Client: Which surface of the target does this nanobody cover? The target is a bacterial DUF4304 domain-containing protein.

Target sequence: MSAKGRELIDSALVPTHVKRPPKKPRFNYIVGFETRWHGGFFYFVAKYASPGPHASSPFFAQPFARFAYQGDGRFRLAYMRHTGQWWEIRSGIDMNEALEIVRQGGLFSP

Starting nanobody: EVQLVESGGGLVQPGGSLRLSCTASGMIGNIIEMGWYRQAPGNQRELAATIVLGRFEIYADSVKGRFTISRDKNTVYLQMNSLKPEDTAVYYCHLVERLAPLVYPDYWGQGTQVTVSS

Here is the predicted structure of the unmutated complex.
């Protein structure tokens, strides 16, 4: 899982989403990605820069995709809603299907 | 400013069907959620069905197998079959857009009444 997650980050997520920093940043922007294991879940996590003068830290991390193993090589895939709630969008899919959904982006809009 | 216009509510007998529609207009960014919530008298507003990323349908357990959500461009439809008195509620169209990283405004329609009564 971690090796395939790193492979997706390096081959697709970084090239797609990590751009030159804005010259006059008004909003948070993506600076990188990482993976995490926590509580039986595997996460993709976006790292953001916080350009505002009142930011408590220059960077913060936001998990945006969550994988839960179901057995037999199958996974549940959830995305992070704008409310902070995880919503499961697929279950019973193999690892390659799940990784491809994350690759395709959309709600996983770092 | 996104505007949502709903239609298709009404009075129907138990076992009947209704089809709701909602059209989004205005300056719309990247739509990430578009669907329907409902609120019965004395209850909190709850999800009925929504489409996420334009492709993943999510249904409340109480409506699975009876309701079908679909989307054509900026219009979302809810086909409601085998209606029960428990489905009586005001149904609200809901849309979430992404304007920028971590900036997700959402919008609600005015609501359309669905009444299931003999």
């Amino acid at each position: 899982m971690s090796a395939k997650g790193r492979e997706l980050i390096d081959s697709a997520l970084v090239p797609t989403h990590v751009k030159r920093p804005p010259k006059k940043p008004r909003f948070n922007y993506i600076v990188g990605f990482e993976t995490r294991w926590h509580g039986g879940f595997f996460y993709f996590v976006a790292k953001y820069a916080s350009p505002g003068p009142h930011a408590s830290s220059p960077f913060f991390a936001q998990p945006f995709a969550r994988f839960a193993y179901q057995g037999d090589g199958r996974f549940r895939l959830a995305y992070m809603r704008h409310t902070g709630q995880w919503w499961e969008i697929r279950s019973g899919i193999d690892m390659n299907e799940a990784l491809e959904i994350v690759r395709q982006g959309g709600l996983f809009s770092p | 400013e996104v505007q949502l216009v709903e239609s298709g509510g009404g009075l129907v007998q138990p076992g009947g069907s209704l089809r709701l529609s909602c059209t989004a207009s205005g300056m719309i960014g990247n739509i990430i959620e578009m669907g329907w919530y409902r609120q019965a008298p004395g209850n909190q507003r709850e999800l009925a069905a929504t489409i996420v990323l334009g492709r993943f349908e999510i249904y409340a357990d109480s409506v699975k197998g009876r309701f079908t959500i679909s989307r054509d461009k900026n219009t979302v439809y809810l086909q409601m079959n085998s209606l029960k008195p428990e489905d009586t509620a005001v149904y609200y169209c809901h849309l979430v857009e992404r304007l920028a990283p971590l900036v997700y405004p959402d919008y609600w329609g005015q609501g359309t009444q669905v009444t299931v009564s003999s």

Consultant: Mainly the strands bearing target Y79, R81, W87 and I89, and the loops bearing target H82 and L107. Every structure and binding effect we discuss is predicted, not measured. Numbering runs sequentially along each chain.

In the binder's CDR1, E33 hydrogen-bonds to target Y79 and forms a salt bridge with target R81. CDR2 covers a largely hydrophobic patch around target W87, I89 and L107, while CDR3 reaches target F27, Y48, F60, H82 and P110.

Client: With that nanobody as the template, what does E33Y/F56E do?

Consultant: It is predicted to destabilize the complex greatly, leaving no reliable pose. Tyrosine removes the charge paired with target R81, and glutamate replaces a CDR2 ring resting on target I89, R90 and I101. Either loss could be responsible.

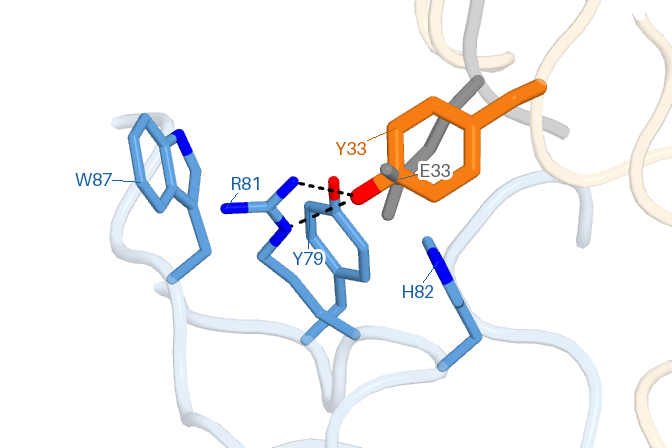
E33Y, with the old side chain in gray, the new one in orange, and target Y79, R81, H82 and W87 in blue. Dashes in these pictures mark polar contacts in a single prediction; the discussion ignores those that don't recur across predictions.

Client: What about T50E/R55S/R98W?

Consultant: Strong destabilization is predicted. In the template, T50 lies against target W87, R55 hydrogen-bonds to target Q104, and R98 to the backbone of target P110. The mutant cannot be placed with confidence. Burying a charge beside tryptophan may be costly, but so may losing those bonds.

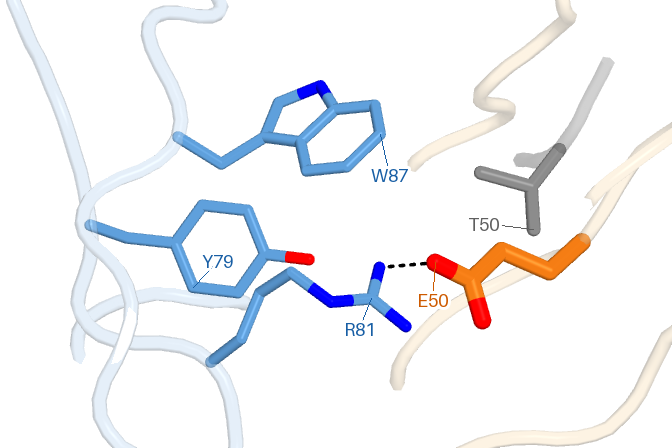
T50E beside target Y79, R81 and W87.

Client: And V96R/R98N/V103D, all in CDR3?

Consultant: These mutations are predicted to destabilize the complex severely, and its geometry becomes uncertain. Charges replace the valines touching target H82 and F27, while asparagine may be too short to reach target P110.

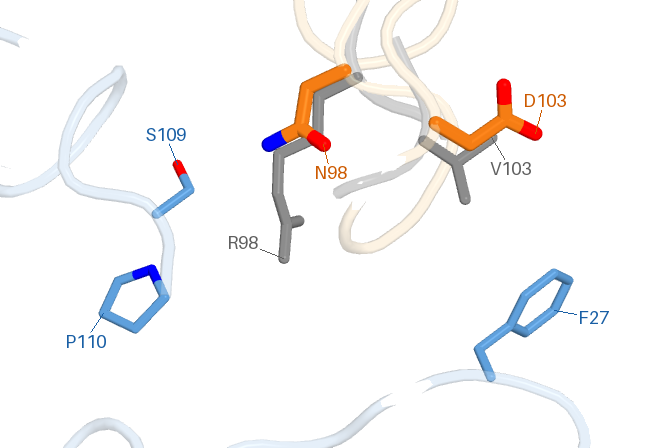
V103D and R98N laid onto the template's pose, near target F27, S109 and P110.

Client: How does R55S/A100S/Y104L fare?

Consultant: It is predicted to destabilize the complex. The serines give up the hydrogen bond to target Q104 and the packing against target F27, though L104 still meets target H82. Binder D106 gains contact with that histidine, but F56 loses target I101 and V103 loses target F27.

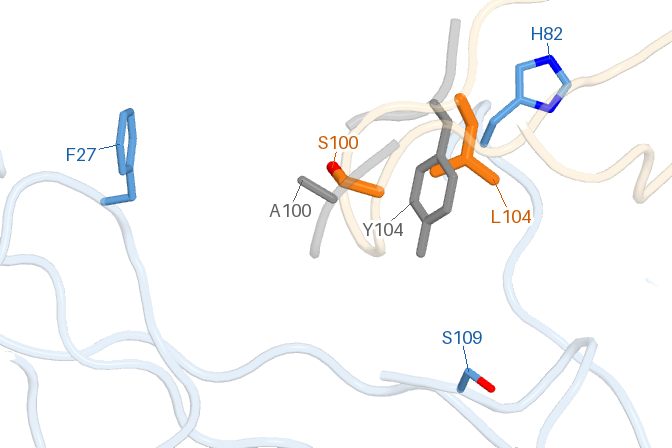
Y104L and A100S with target F27, H82 and S109.

Client: What happens with V52Y/L53F in CDR2?

Consultant: The prediction is a large destabilization, with no dependable pose. Binder V52 sits among target Y79, W87 and L107, and L53 lies along target G106, L107 and F108. Two aromatic rings may be more than that space accepts.

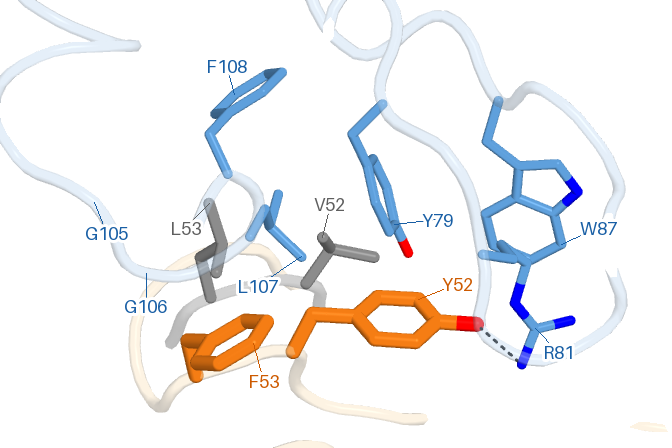
V52Y and L53F among target Y79, W87, G106, L107 and F108.

Client: And V52L/D106E?

Consultant: This pair is predicted to stabilize the complex and becomes the template. L52 keeps valine's partners, target Y79, W87 and L107, perhaps filling the space more fully. In CDR3, D106 has no steady partner, whereas the longer E106 rests against target H82 and hydrogen-bonds to it. Binder I58 shifts from target W87 to I89, and A100 and V103 let go of target F27. Neither mutation can be credited alone.

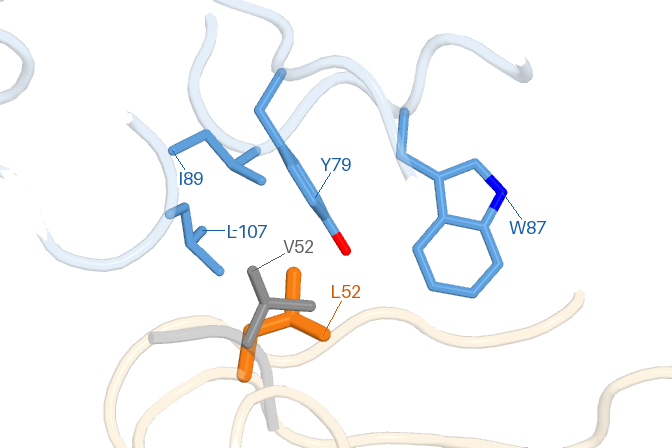
V52L with target Y79, W87, I89 and L107.

Client: What does V103R do?

Consultant: Predicted stability is essentially unchanged, so the template stays. Neither valine nor arginine at this CDR3 position holds a lasting contact with the target here.

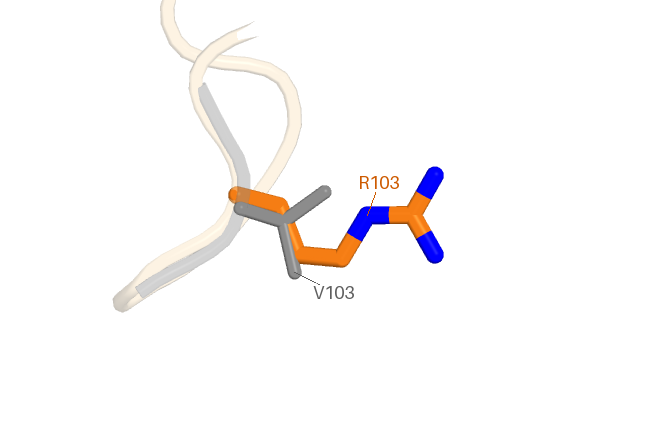
V103R, with no target residue close enough to draw.

Client: How about E33G/L52R/L53M?

Consultant: It is predicted to destabilize the complex sharply, and no trustworthy pose emerges. Glycine deletes the side chain holding target Y79 and R81, arginine brings charge to leucine's hydrophobic site, and methionine replaces the leucine on target G106 and L107. Their effects cannot be separated here.

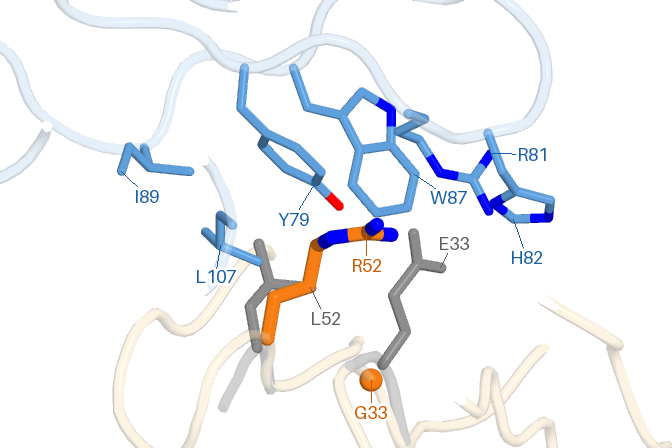
L52R and E33G laid onto the template's pose, near target Y79, R81, W87 and L107.

Client: And L53R/F56Y/V103R?

Consultant: Together they are predicted to stabilize the complex, and all three enter the template. R53 still lies on target G106 and L107, plausibly through its aliphatic stem, and Y56 keeps a ring against target I89, R90 and L107. R103 now touches target F27, although that mutation alone is neutral. Framework Y37 gains a hydrogen bond to target R81, while R55 loses target Q104 and I58 loses target I89. Which change matters most is unclear.

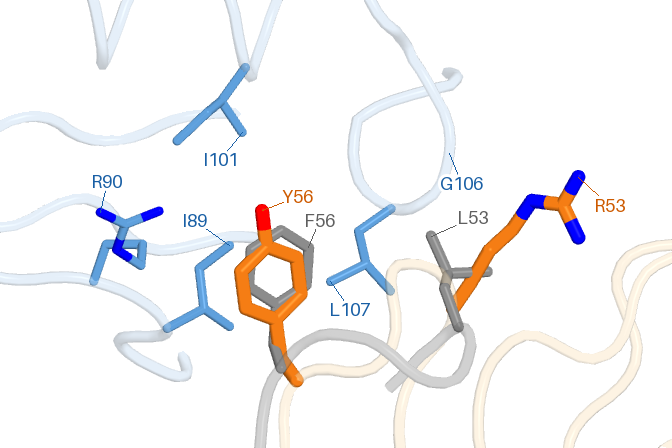
F56Y and L53R with target I89, R90, I101, G106 and L107.

Client: What is the effect of E33W?

Consultant: A heavily destabilized complex is predicted, with no settled pose. The bulky indole cannot reproduce glutamate's salt bridge to target R81 and may crowd target Y79.

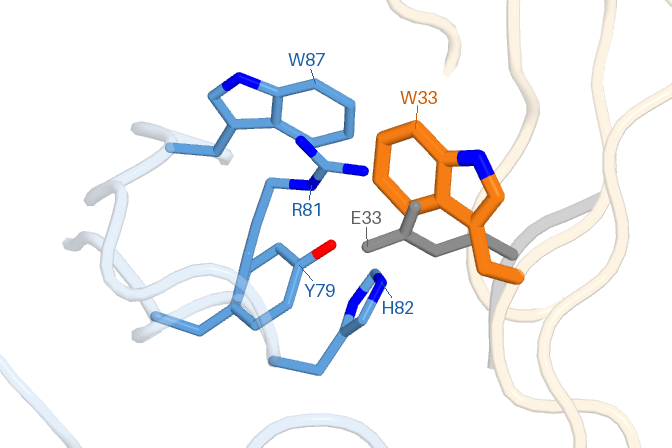
E33W laid onto the template's pose, beside target Y79, R81, H82 and W87.

Client: And E33D?

Consultant: This too is predicted to destabilize the complex greatly, leaving the binder's placement uncertain. Aspartate keeps the charge but is one methylene shorter, which suggests that engaging target Y79 and R81 takes glutamate's reach.

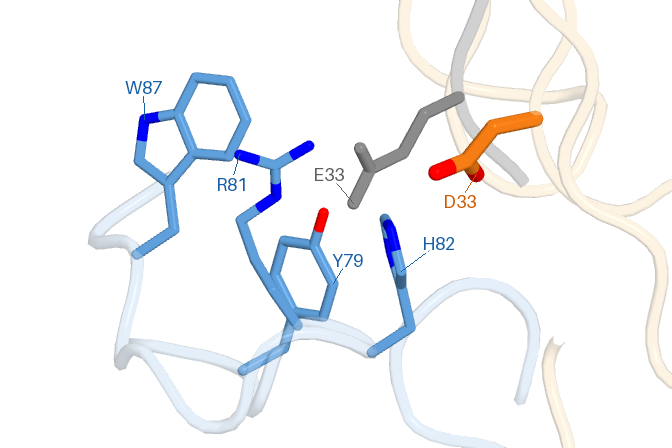
E33D beside target Y79, R81, H82 and W87.

Client: What about T50M in CDR2?

Consultant: Methionine is predicted to destabilize the complex substantially. Like threonine, it touches target W87, but binder E33 loses its bond to target Y79, L47 loses target W87, and Y56 loses target R90. New contacts with target H82 and F27 do not compensate. The longer side chain may push the interface out of register.

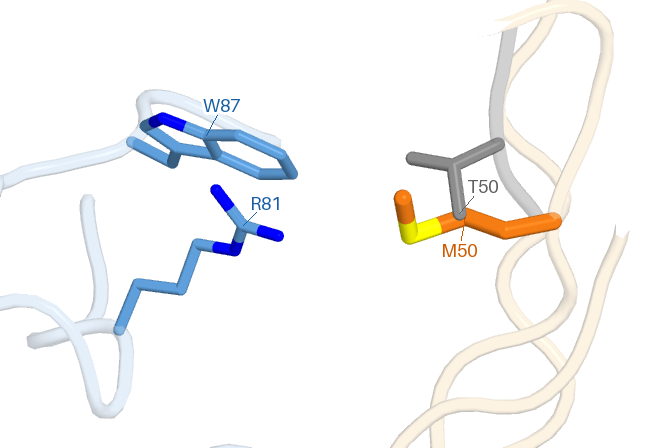
T50M beside target R81 and W87.

Client: How does P105A in CDR3 fare?

Consultant: It is predicted to stabilize the complex, and this mutant becomes the template. Neither proline nor alanine steadily touches the target, so contacts do not explain the gain. Freeing the backbone might help the neighboring Y104 and E106 settle against target H82.

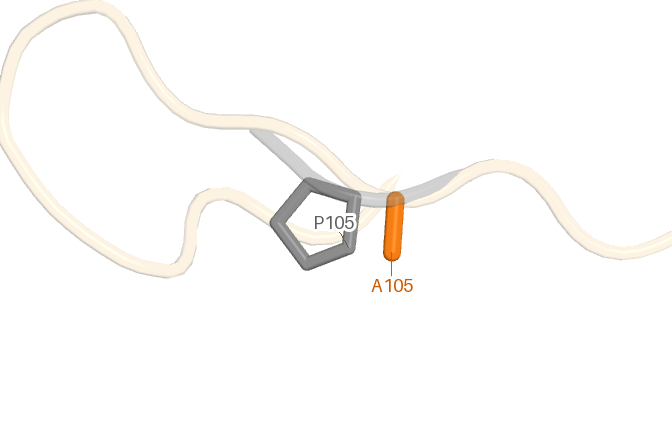
P105A, with no target residue near enough to show.

Client: And E57T in CDR2?

Consultant: The predicted complex is about as stable as before, and the template keeps E57. Neither side chain has a persistent target partner, which fits the lack of effect.

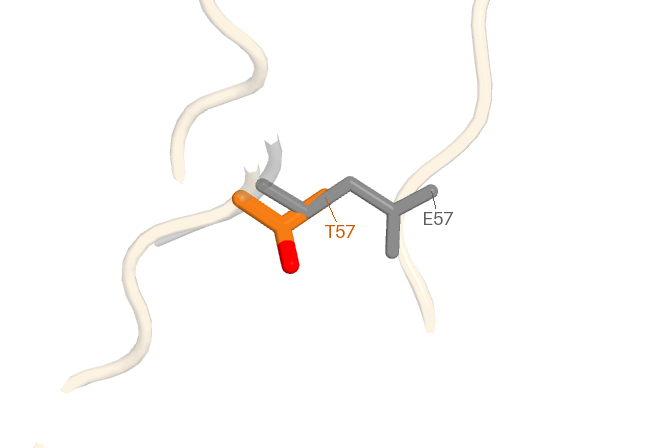
E57T, with no target residue within drawing range.

Client: What does I32P do in CDR1?

Consultant: The mutation is predicted to destabilize the complex. Both residues only graze target L107, and binder R53 even gains a hydrogen bond to the backbone of target G106, so the contacts offer no explanation. Proline may strain the backbone next to binder E33.

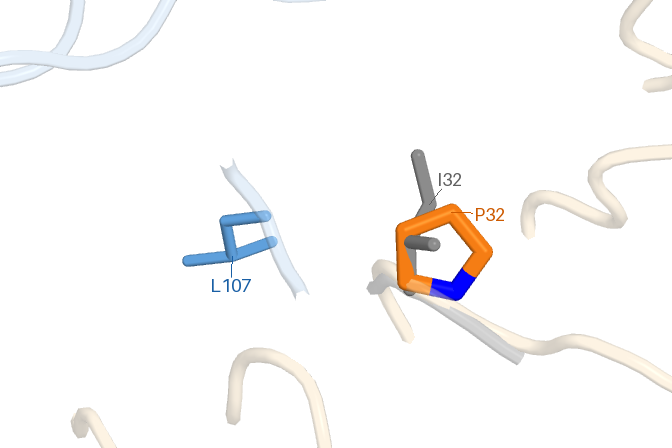
I32P near target L107.

Client: How about R53N/Y104Q?

Consultant: Destabilization is predicted. N53 still meets target G106 and L107, and Q104 still meets target H82, but these smaller polar residues probably offer less packing surface. Binder I58 also loses its packing against target W87, as does E106 against target H82.

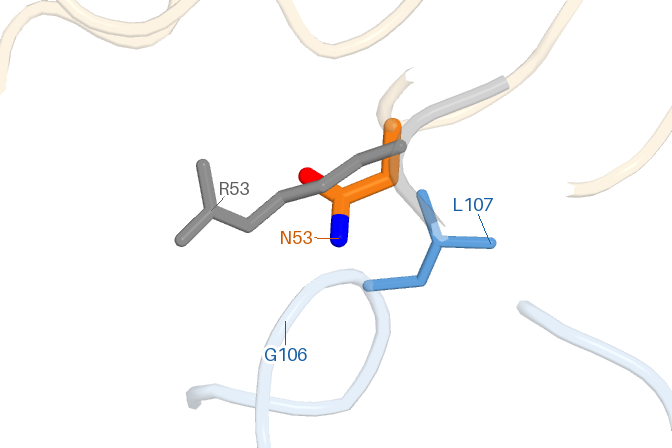
R53N beside target G106 and L107.

Client: And E33Q?

Consultant: Glutamine is predicted to destabilize the complex. It leans on target W87, with neither the hydrogen bond to target Y79 nor the salt bridge to target R81. The penalty is smaller than with aspartate, suggesting that glutamate's length helps preserve the pose while its charge adds further stability.

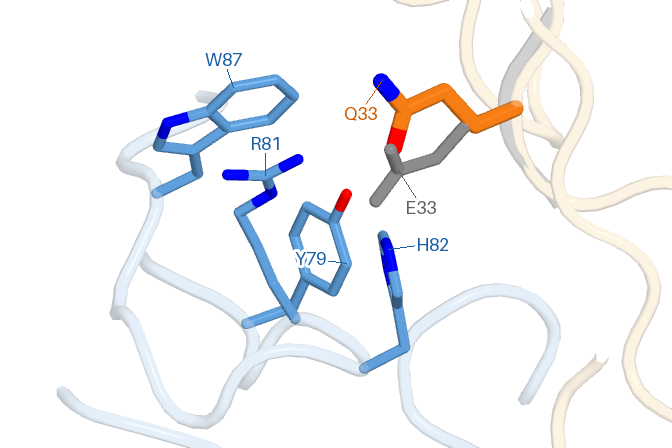
E33Q with target Y79, R81, H82 and W87.

Client: What happens with L52M?

Consultant: It is predicted to destabilize the complex strongly. Methionine keeps target Y79, W87 and L107 and adds target I89, and binder R103 gains contact with target F27, yet Y37 loses its bond to target R81. The contacts hardly account for so large a penalty; leucine's branched shape may simply fit better.

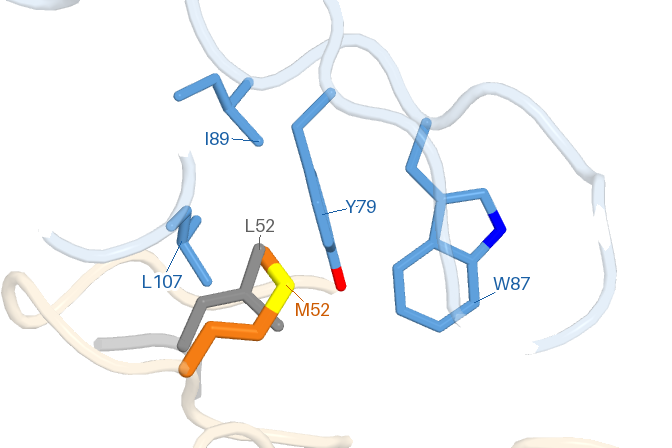
L52M among target Y79, W87, I89 and L107.

Client: And L52R?

Consultant: Severe destabilization is predicted, without a credible pose. A long, charged side chain is probably hard to bury where leucine nestles among target Y79, W87 and L107.

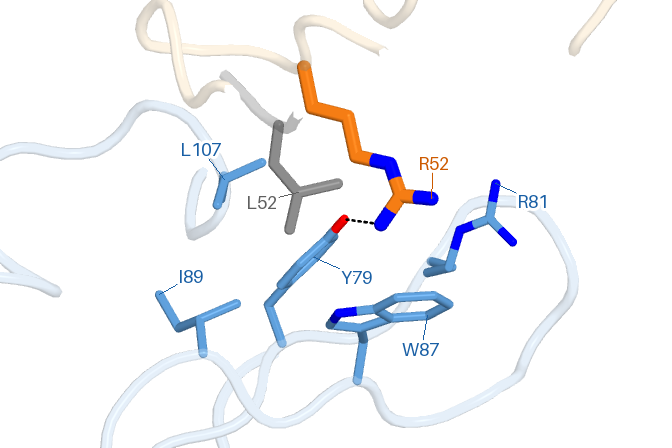
L52R with target Y79, R81, W87, I89 and L107.

Client: Which design is best overall?

Consultant: The template carrying V52L/L53R/F56Y/V103R/P105A/D106E. Relative to the start, these mutations are predicted to stabilize the complex greatly, and the interface is modelled with confidence.

Final sequence: EVQLVESGGGLVQPGGSLRLSCTASGMIGNIIEMGWYRQAPGNQRELAATILRGRYEIYADSVKGRFTISRDKNTVYLQMNSLKPEDTAVYYCHLVERLAPLRYAEYWGQGTQVTVSS

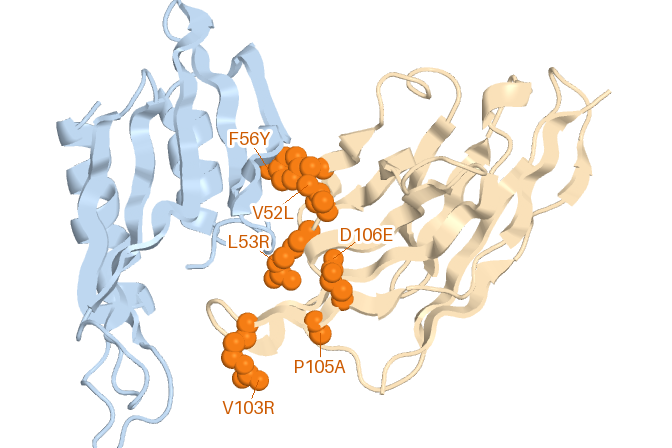
The whole final complex, with the target pale blue, the binder pale orange and side chains that differ from the start as orange spheres.

Client: So what does this target want from a binder?

Consultant: The predictions favor glutamate at binder position 33, with both the reach and the charge for target Y79 and R81, supported by framework Y37. In CDR2 they favor a small residue such as T50 against target W87, flanked by binder L47 and I58, and a branched aliphatic residue at 52, leucine in the best design. An aromatic ring at 56 covers target I89, R90 and L107, while position 53 can lay leucine or arginine along target G106 and L107.

In CDR3, the favored design surrounds target H82 with V96, Y104 and the hydrogen-bonding E106, and has alanine rather than proline at 105. Binder R98 bonds to the backbone of target P110, and L102 covers target Y48 and F60, though no mutant isolates either contribution.

The predictions argue against shortening, neutralizing or enlarging binder E33, against proline at 32 and long side chains at 50, and against methionine, arginine and possibly aromatic rings at 52.